Mutational analysis of a minibinder designed against a NifU domain protein

The target was the NIF system FeS cluster assembly NifU C-terminal domain-containing protein from unclassified Elusimicrobiota.

Target sequence: MPGFYRKKRRKVGPSKNEEKVRRGMAADQQANTAGSLSSRFPSVRGVRVRIAINSLQGVTLDETETVLGPNDAFIIEADCPGRCGSGSFDFAEQVSEALSRLEEEGTAEATCLEPHYGGGSDACGCVARCAFAAEIAPS

Starting binder sequence: SRYGWRVLRQMRRPVPRLVKLARKGDKEALEFLIEKRDDLEDSFNIFLEFNAGGMSPEEEQIKAEFQKLIAETDAAIAAVEAQ

Co-folded model of the target and the binder:
Amino acid sequence: MPGFYRKKRRKVGPSKNEEKVRRGMAADQQANTAGSLSSRFPSVRGVRVRIAINSLQGVTLDETETVLGPNDAFIIEADCPGRCGSGSFDFAEQVSEALSRLEEEGTAEATCLEPHYGGGSDACGCVARCAFAAEIAPS
Amino acid sequence: SRYGWRVLRQMRRPVPRLVKLARKGDKEALEFLIEKRDDLEDSFNIFLEFNAGGMSPEEEQIKAEFQKLIAETDAAIAAVEAQ
Repeated sequence: MPGFYRKKRRKVGPSKNEEKVRRGMAADQQANTAGSLSSRFPSVRGVRVRIAINSLQGVTLDETETVLGPNDAFIIEADCPGRCGSGSFDFAEQVSEALSRLEEEGTAEATCLEPHYGGGSDACGCVARCAFAAEIAPS
Repeated sequence: SRYGWRVLRQMRRPVPRLVKLARKGDKEALEFLIEKRDDLEDSFNIFLEFNAGGMSPEEEQIKAEFQKLIAETDAAIAAVEAQ
């Protein structure tokens, strides 16, 4: 009887998925110490984040608003609602750069490059636009 | 601890569509399904690693949902490969 064979990923080192999941788990676990908003940005009292996601055709597919308080983990992510199924957007770096400059507001944009999970060669093409507003303690 | 729910949500979204396509003979969809299954197992192992010191009731629920999704995905792959 022939044996069953299933292709398995054989990578040396962590995959892109593993790196993302480890980073998210670590940030969530450390929110009360090194990974929280206040520990990273002592002058920032809170951050309101709105993420709007449009299809390639410009149709709004999702819009969310999150408020980060001082003890919240500094995680600014959104799931892509497109047909890619697994796409995501991470704005933590861009917002972090703005907050380190004590900017009270800003925007960032990203495009989902994951393939459609229903076939075809085109990328998902959803665009996420992040707008944030920060409450910064007066000097 | 709650990041596990986010991982589960992300992993659940593509599976039904990929299974449907794979059942129709789409080999690329089957390969993507297998890749997502492997990512799911890796993500589950990382979740277990971060919770090795003990689990809250919510974390036990997340664990059970990972196990269920892996089992369902494995069953779907096996069914497609048997065609």

All structures and binding outcomes described here were predicted by computation, and none was measured.

The first mutant, Glu49Asp, was predicted to be on par with the starting design in binding the target. Glu49, in binder helix 2, had formed a salt bridge with target Arg22, which the shorter aspartate hardly reached. This ion pair apparently contributed little, and the starting design was retained.

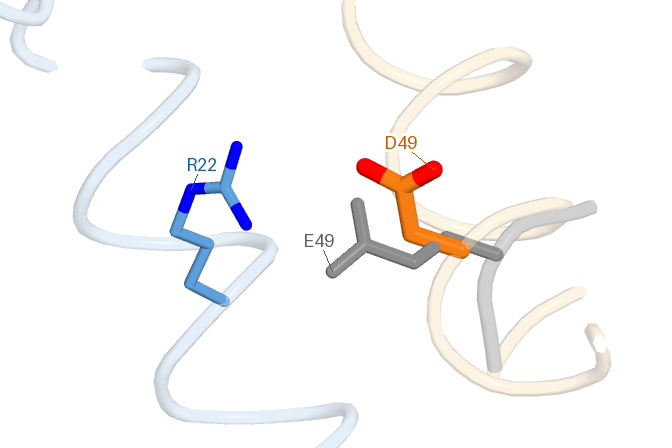
Binder mutation Glu49Asp beside target Arg22, with the old side chain in gray, the new one in orange and the target residue in blue. The close-ups each come from a single predicted structure, whose polar contacts are dashed; the discussion ignores those that don't recur across predictions.

Relative to the starting design, Arg6Ala, Ile46Phe and Phe50Tyr together gave a poorer predicted binder. In helix 1, Arg6 had formed salt bridges with target Glu77 and Asp79. In helix 2, Ile46 had rested against target Glu18, Val21 and Arg22, and Phe50 against target Arg22, Met25 and Ala26. The mutant could not be placed reliably on the target, so the effects of lost charge and added bulk were not separable. It was discarded.

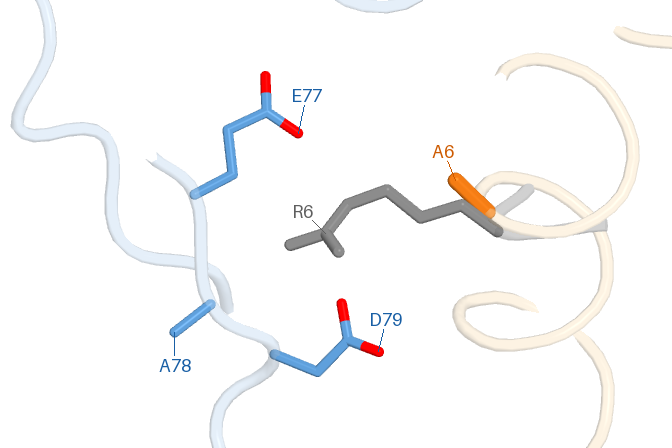
Arg6Ala near target Glu77, Ala78 and Asp79, with the mutant laid onto the earlier design's pose.

Phe50Val alone was predicted to disfavor complex formation and was not kept. Phe50 had covered Arg22, Met25 and Ala26 on the target helix, while its backbone hydrogen-bonded to target Gln29. No dependable binding arrangement emerged with valine, whose small, branched side chain probably could not span the same surface.

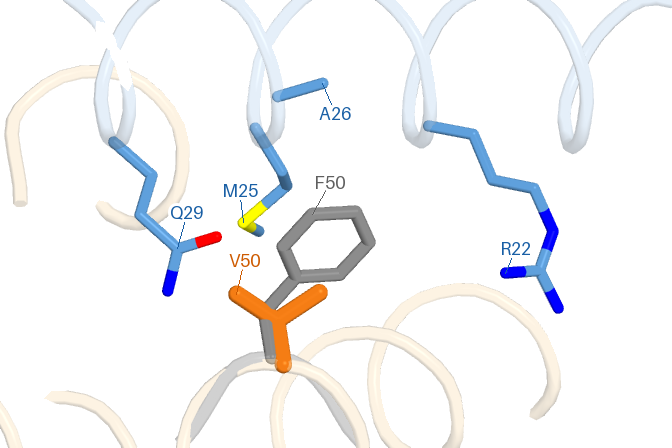
Phe50Val superimposed on the earlier design's pose, with target Arg22, Met25, Ala26 and Gln29.

Tyr3Gln with Leu21Asp, both in helix 1, left the binder holding the target more tightly in the prediction. Tyr3 had packed against target Gly24, Met25 and Asp28; Gln3 still lay against Gly24 and Met25 and made a backbone hydrogen bond to Asp28. Leu21 had only grazed target Tyr117, whereas Asp21 packed against it and formed a hydrogen bond, a natural pairing of carboxylate and tyrosine. Elsewhere, binder Val7 lost its packing on target Val21, and binder Gln10 and Arg13 lost hydrogen bonds to target Lys20 and Pro81, respectively. Neither mutation could be credited alone, and both were carried forward in the best design so far.

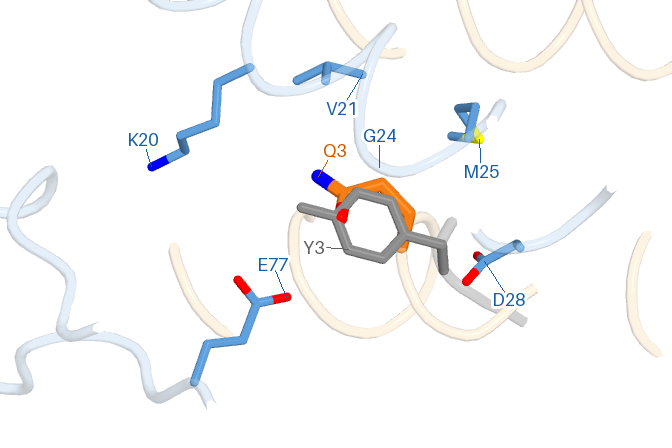
Tyr3Gln among target Lys20, Val21, Gly24, Met25, Asp28 and Glu77.

In terms of predicted binding, Gln3Glu with Asp39Gln matched the best design so far. Glu3 kept the contacts of glutamine, which it resembles in shape, and added packing against target Val21. In helix 2, Gln39 largely gave up the contact that aspartate had made with target Asn17, and binder Arg6 no longer packed against target Glu77. These changes may have been minor or may have offset each other. Neither mutation was adopted.

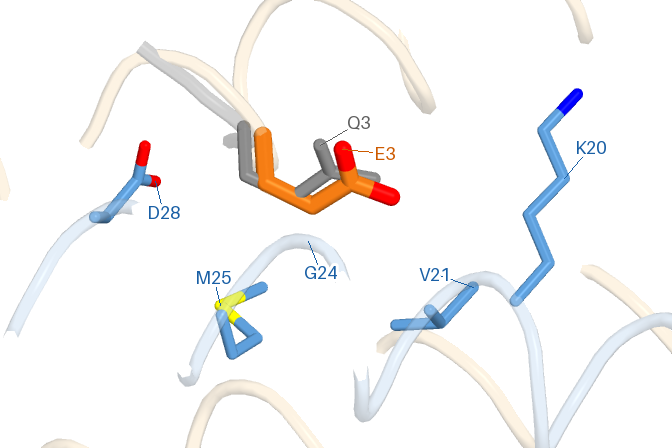
Gln3Glu with target Lys20, Val21, Gly24, Met25 and Asp28.

Compared with the best design so far, Arg2Lys with Ile46Glu produced a far poorer binder by computation. Arg2, at the start of helix 1, had hydrogen-bonded to target Asp28 through its backbone, which lysine could in principle also do. Ile46 had packed against target Glu18, Val21 and Arg22, where a carboxylate would face both a hydrophobic side chain and a like charge. That mismatch was a plausible cause, but it was not tested alone and no reliable complex was obtained. The mutant was dropped.

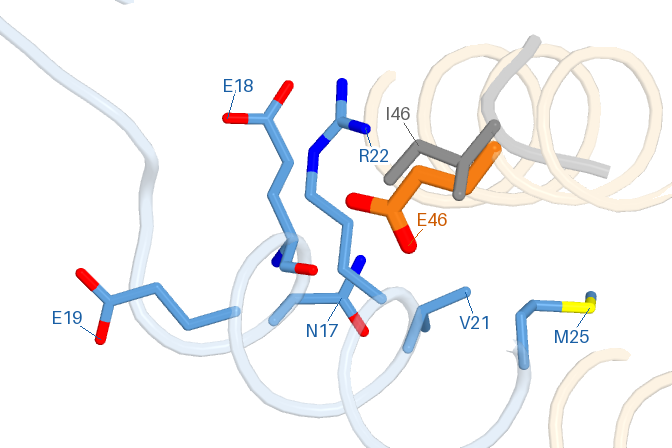
Ile46Glu laid onto the earlier design's pose, near target residues including Glu18, Val21, Arg22 and Met25.

Ile46Val was predicted to leave complex formation essentially unaffected. Valine packed against target Glu18, Val21 and Arg22 as isoleucine had, suggesting that a slightly smaller branched hydrophobic residue sufficed. The best design so far stayed as it was.

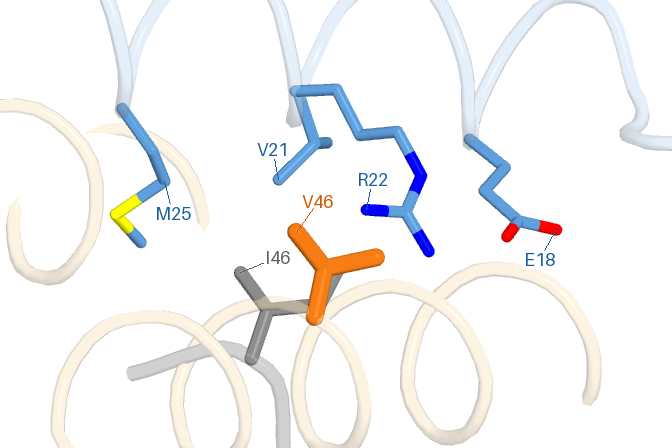
Ile46Val against target Glu18, Val21, Arg22 and Met25.

With Phe32Asp, in helix 2, the binder was expected to hold the target about as tightly as before. Phe32 had packed against target Tyr117, whereas aspartate only brushed Tyr117, Gly118 and Gly119 in that loop. Binder Asp21 lost its hydrogen bond to target Tyr117, and binder Arg17 its packing on target Arg83. In possible compensation, binder Pro14 settled against target Tyr117 and binder Ser1 gained a hydrogen bond to target Asp28. Phenylalanine was retained.

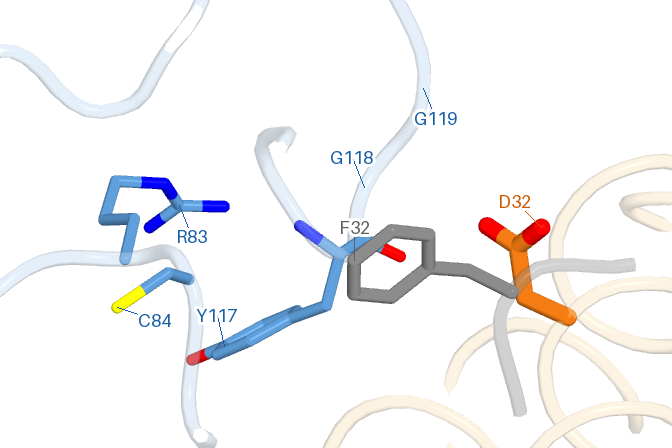
Phe32Asp beside target Arg83, Cys84, Tyr117, Gly118 and Gly119.

Arg6Tyr with Arg37Tyr made the binder far inferior to the best design so far in modelled binding. Arg37, in helix 2, had sat close to the like-charged Arg6 of the target, so replacing it might have eased repulsion. The binder's own Arg6, however, had paired with target Glu77 and Asp79, whose charges tyrosine cannot balance. Loss of that pairing may have dominated, although the mutant gave no trustworthy complex to inspect. Both mutations were rejected.

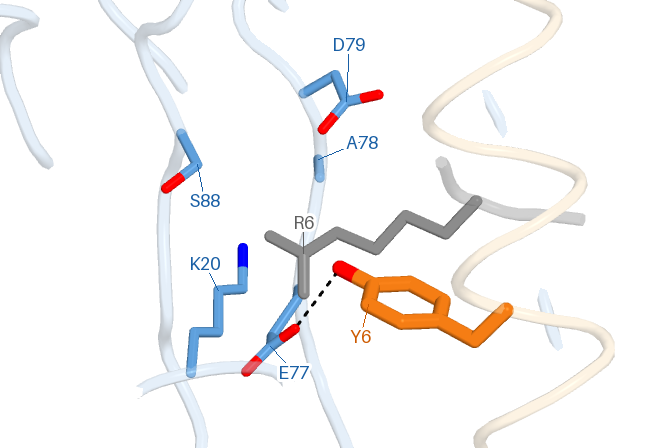
Binder Arg6Tyr with target Lys20, Glu77, Ala78, Asp79 and Ser88.

Against the best design so far, the combination of Gln3Met, Ile46Tyr and Glu81Gln was a much poorer predicted binder. Gln3 and Ile46 had both lain along the target helix, and Glu81, in binder helix 3, had formed a salt bridge with target Arg6. The mutant's position on the target was uncertain. Crowding by tyrosine near target Val21 and loss of the ion pair were both possible causes, but no single mutation could be blamed, and none was kept.

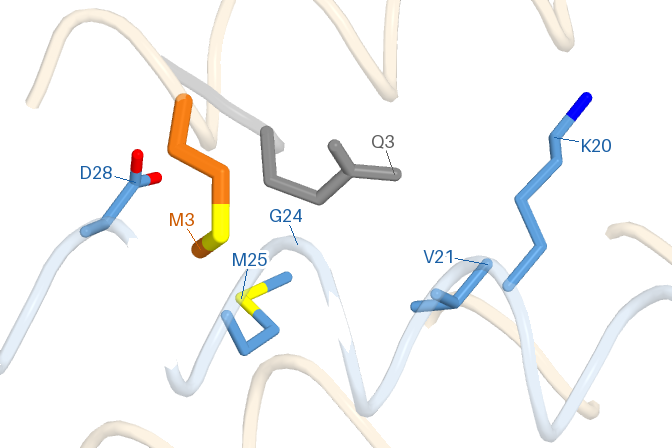
Gln3Met overlaid on the earlier design's pose, with target Lys20, Val21, Gly24, Met25 and Asp28.

Arg6Val on its own was computed to disfavor complex formation and was set aside. A short, uncharged side chain replaced the arginine that had bridged to target Glu77 and Asp79, and no well-defined complex resulted. This mutant isolated binder position 6 and supported the inference that the acidic target strand needed a long, positively charged partner.

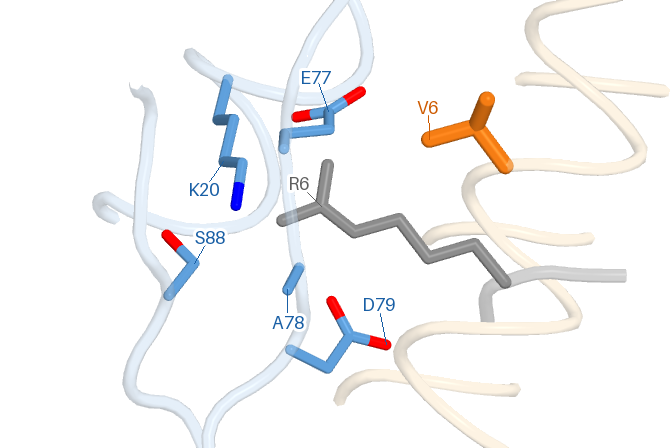
Binder Arg6Val near target Lys20, Glu77, Ala78, Asp79 and Ser88.

Gln3Arg, Arg6Tyr and Lys36Arg together were predicted to leave the binder less tightly bound. The binder shifted on the target, and Tyr6 made only glancing contact with target Ile75. Other arginines took up the acidic strand: Arg3 paired with target Glu77, and Arg36, in helix 2, paired with target Asp79 in place of the lysine's hydrogen bond to the backbone of target Cys84. Binder Arg2 gained a salt bridge to target Asp72, while binder Arg9 lost its bridge to target Asp79. The relocated charges apparently did not replace the original arrangement, and the mutant was not kept.

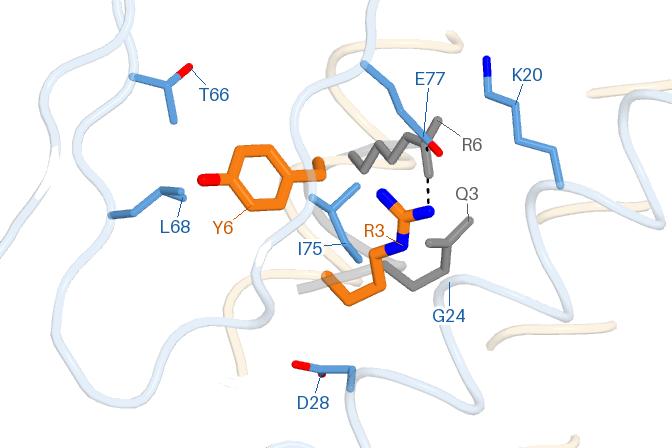
Gln3Arg and Arg6Tyr, with the old binder laid onto the new pose, near target residues including Gly24, Asp28, Ile75 and Glu77.

In predicted binding, a mutant carrying Gly4Ala, Ile46Val and Gln67Lys was superior to the best design so far. The contacts did not explain this. Ala4, like glycine, scarcely reached target Met25, Val46 kept the packing of isoleucine, and position 67 in helix 3 had no persistent target contact before or after. Binder Arg6 also lost its packing against target Glu77. Because Ile46Val alone had been neutral, the gain probably involved one or both of the other mutations, perhaps through alanine stabilizing helix 1. All three were carried forward.

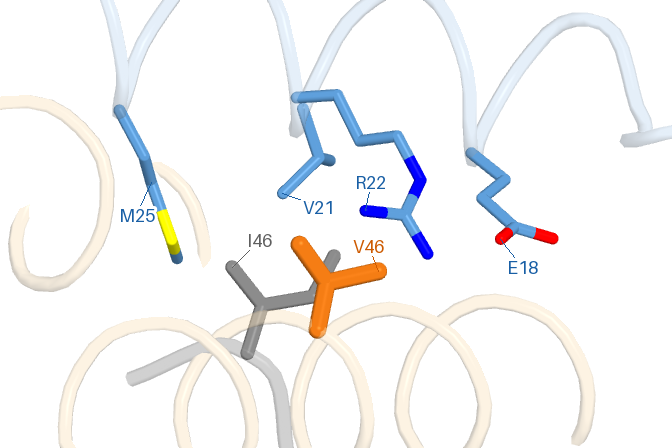
Ile46Val in the triple mutant, with target Glu18, Val21, Arg22 and Met25.

Relative to that new best design so far, Pro14Ala gave a far better predicted binder. Pro14, within helix 1, had packed against target Gly85, which alanine only skimmed, so the benefit seemed indirect. Binder Arg17 gained a hydrogen bond to the backbone of target Gly82 and was no longer close to the like charge of target Arg83, which now formed a salt bridge with binder Asp21. Proline interrupts helical hydrogen bonding, and its removal may have let the helix present these residues better to the target loop. The mutation was adopted.

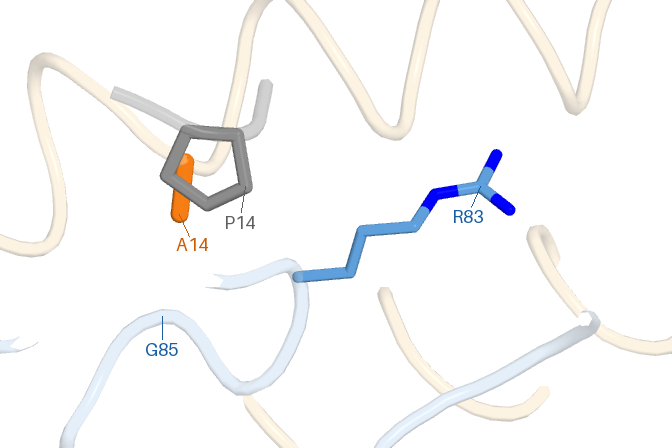
Pro14Ala beside target Arg83 and Gly85.

Val7Phe with Gln10Arg, both in helix 1, was predicted to disfavor complex formation strongly. Phe7 packed against target Val21, which valine had hardly contacted. Gln10 had packed against target Asp79 and Ser86 and hydrogen-bonded to the backbone of target Ser86 and Gly87. Arg10 kept the bond to Ser86 but not to Gly87, and brought a positive charge near target Lys20. Binder Gln3 also lost its packing on target Val21 and Met25, and binder Asp21 its salt bridge with target Arg83. Repulsion, added bulk or both may have unseated the helix. The mutant was discarded.

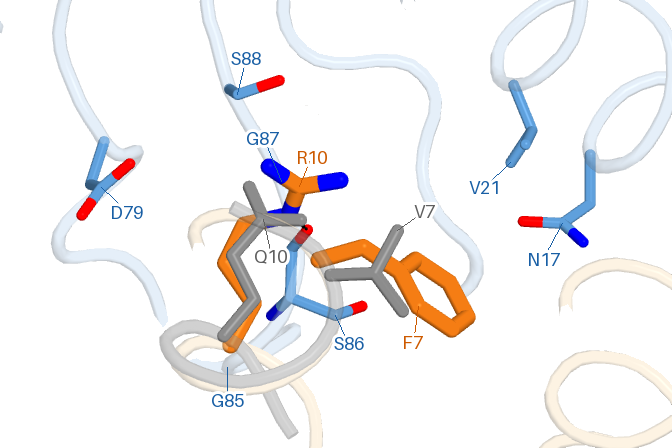
Gln10Arg and Val7Phe with target Asn17, Val21, Asp79 and Gly85 to Ser88.

Arg6Asn with Glu35Tyr was expected to leave the binder much less tightly bound than the best design so far. Asn6 made no lasting target contact where arginine had paired with target Glu77 and Asp79. In helix 2, Glu35 had only brushed target Arg10, whereas Tyr35 packed against target Gly85 and Tyr117 in a shifted complex. Binder Arg2 and Arg9 lost their salt bridges to the acidic strand, and binder Gln10 its hydrogen bond to target Gly87. The result fitted the other replacements of Arg6, although Tyr35 may have contributed. Neither mutation was kept.

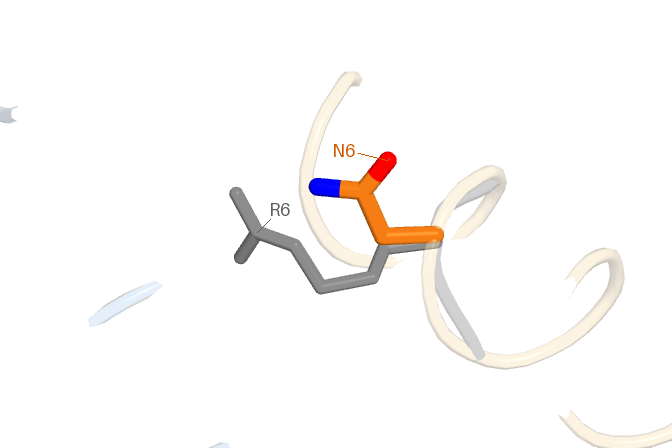
Binder Arg6Asn, with the old binder laid onto the new pose and no target residue near enough to be drawn.

The best design overall carried Tyr3Gln, Gly4Ala, Pro14Ala, Leu21Asp, Ile46Val and Gln67Lys. It was predicted to bind far better than the starting design, and its interface was modelled with confidence.

Final binder sequence: SRQAWRVLRQMRRAVPRLVKDARKGDKEALEFLIEKRDDLEDSFNVFLEFNAGGMSPEEEQIKAEFKKLIAETDAAIAAVEAQ

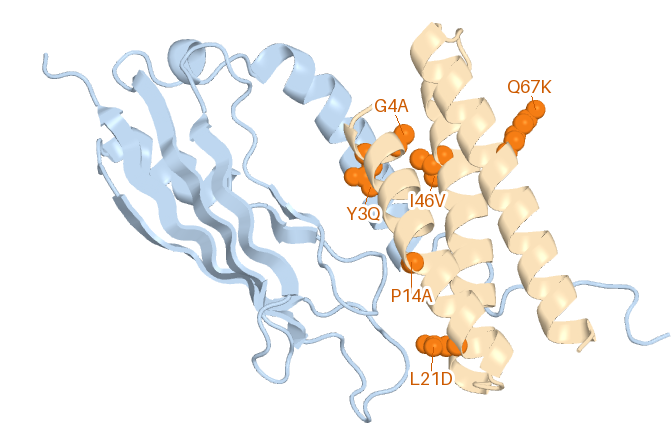
The whole final complex, with the target in pale blue, the binder in pale orange and the side chains that differ from the start as orange spheres.

Taken together, the predictions favored a binder with arginine at position 6, supported by Arg2 and Arg9, facing target Glu77 and Asp79. Against the target helix, they favored a large aromatic residue, phenylalanine, at binder position 50 and a compact hydrophobic one, isoleucine or valine, at position 46, with glutamine or glutamate accommodated at position 3. Toward the target loops, they favored alanine over proline at binder position 14, in a design where Gln10 hydrogen-bonded to the target backbone and Asp21 engaged target Arg83 and Tyr117. Binder positions 32 and 49 each tolerated aspartate. The predictions argued most directly against replacing binder Arg6, shrinking Phe50 or leaving proline at position 14. On the weaker evidence of combined mutations, they also disfavored aromatic or acidic residues at binder position 46, and a bulky residue at position 7 together with a positive charge at position 10.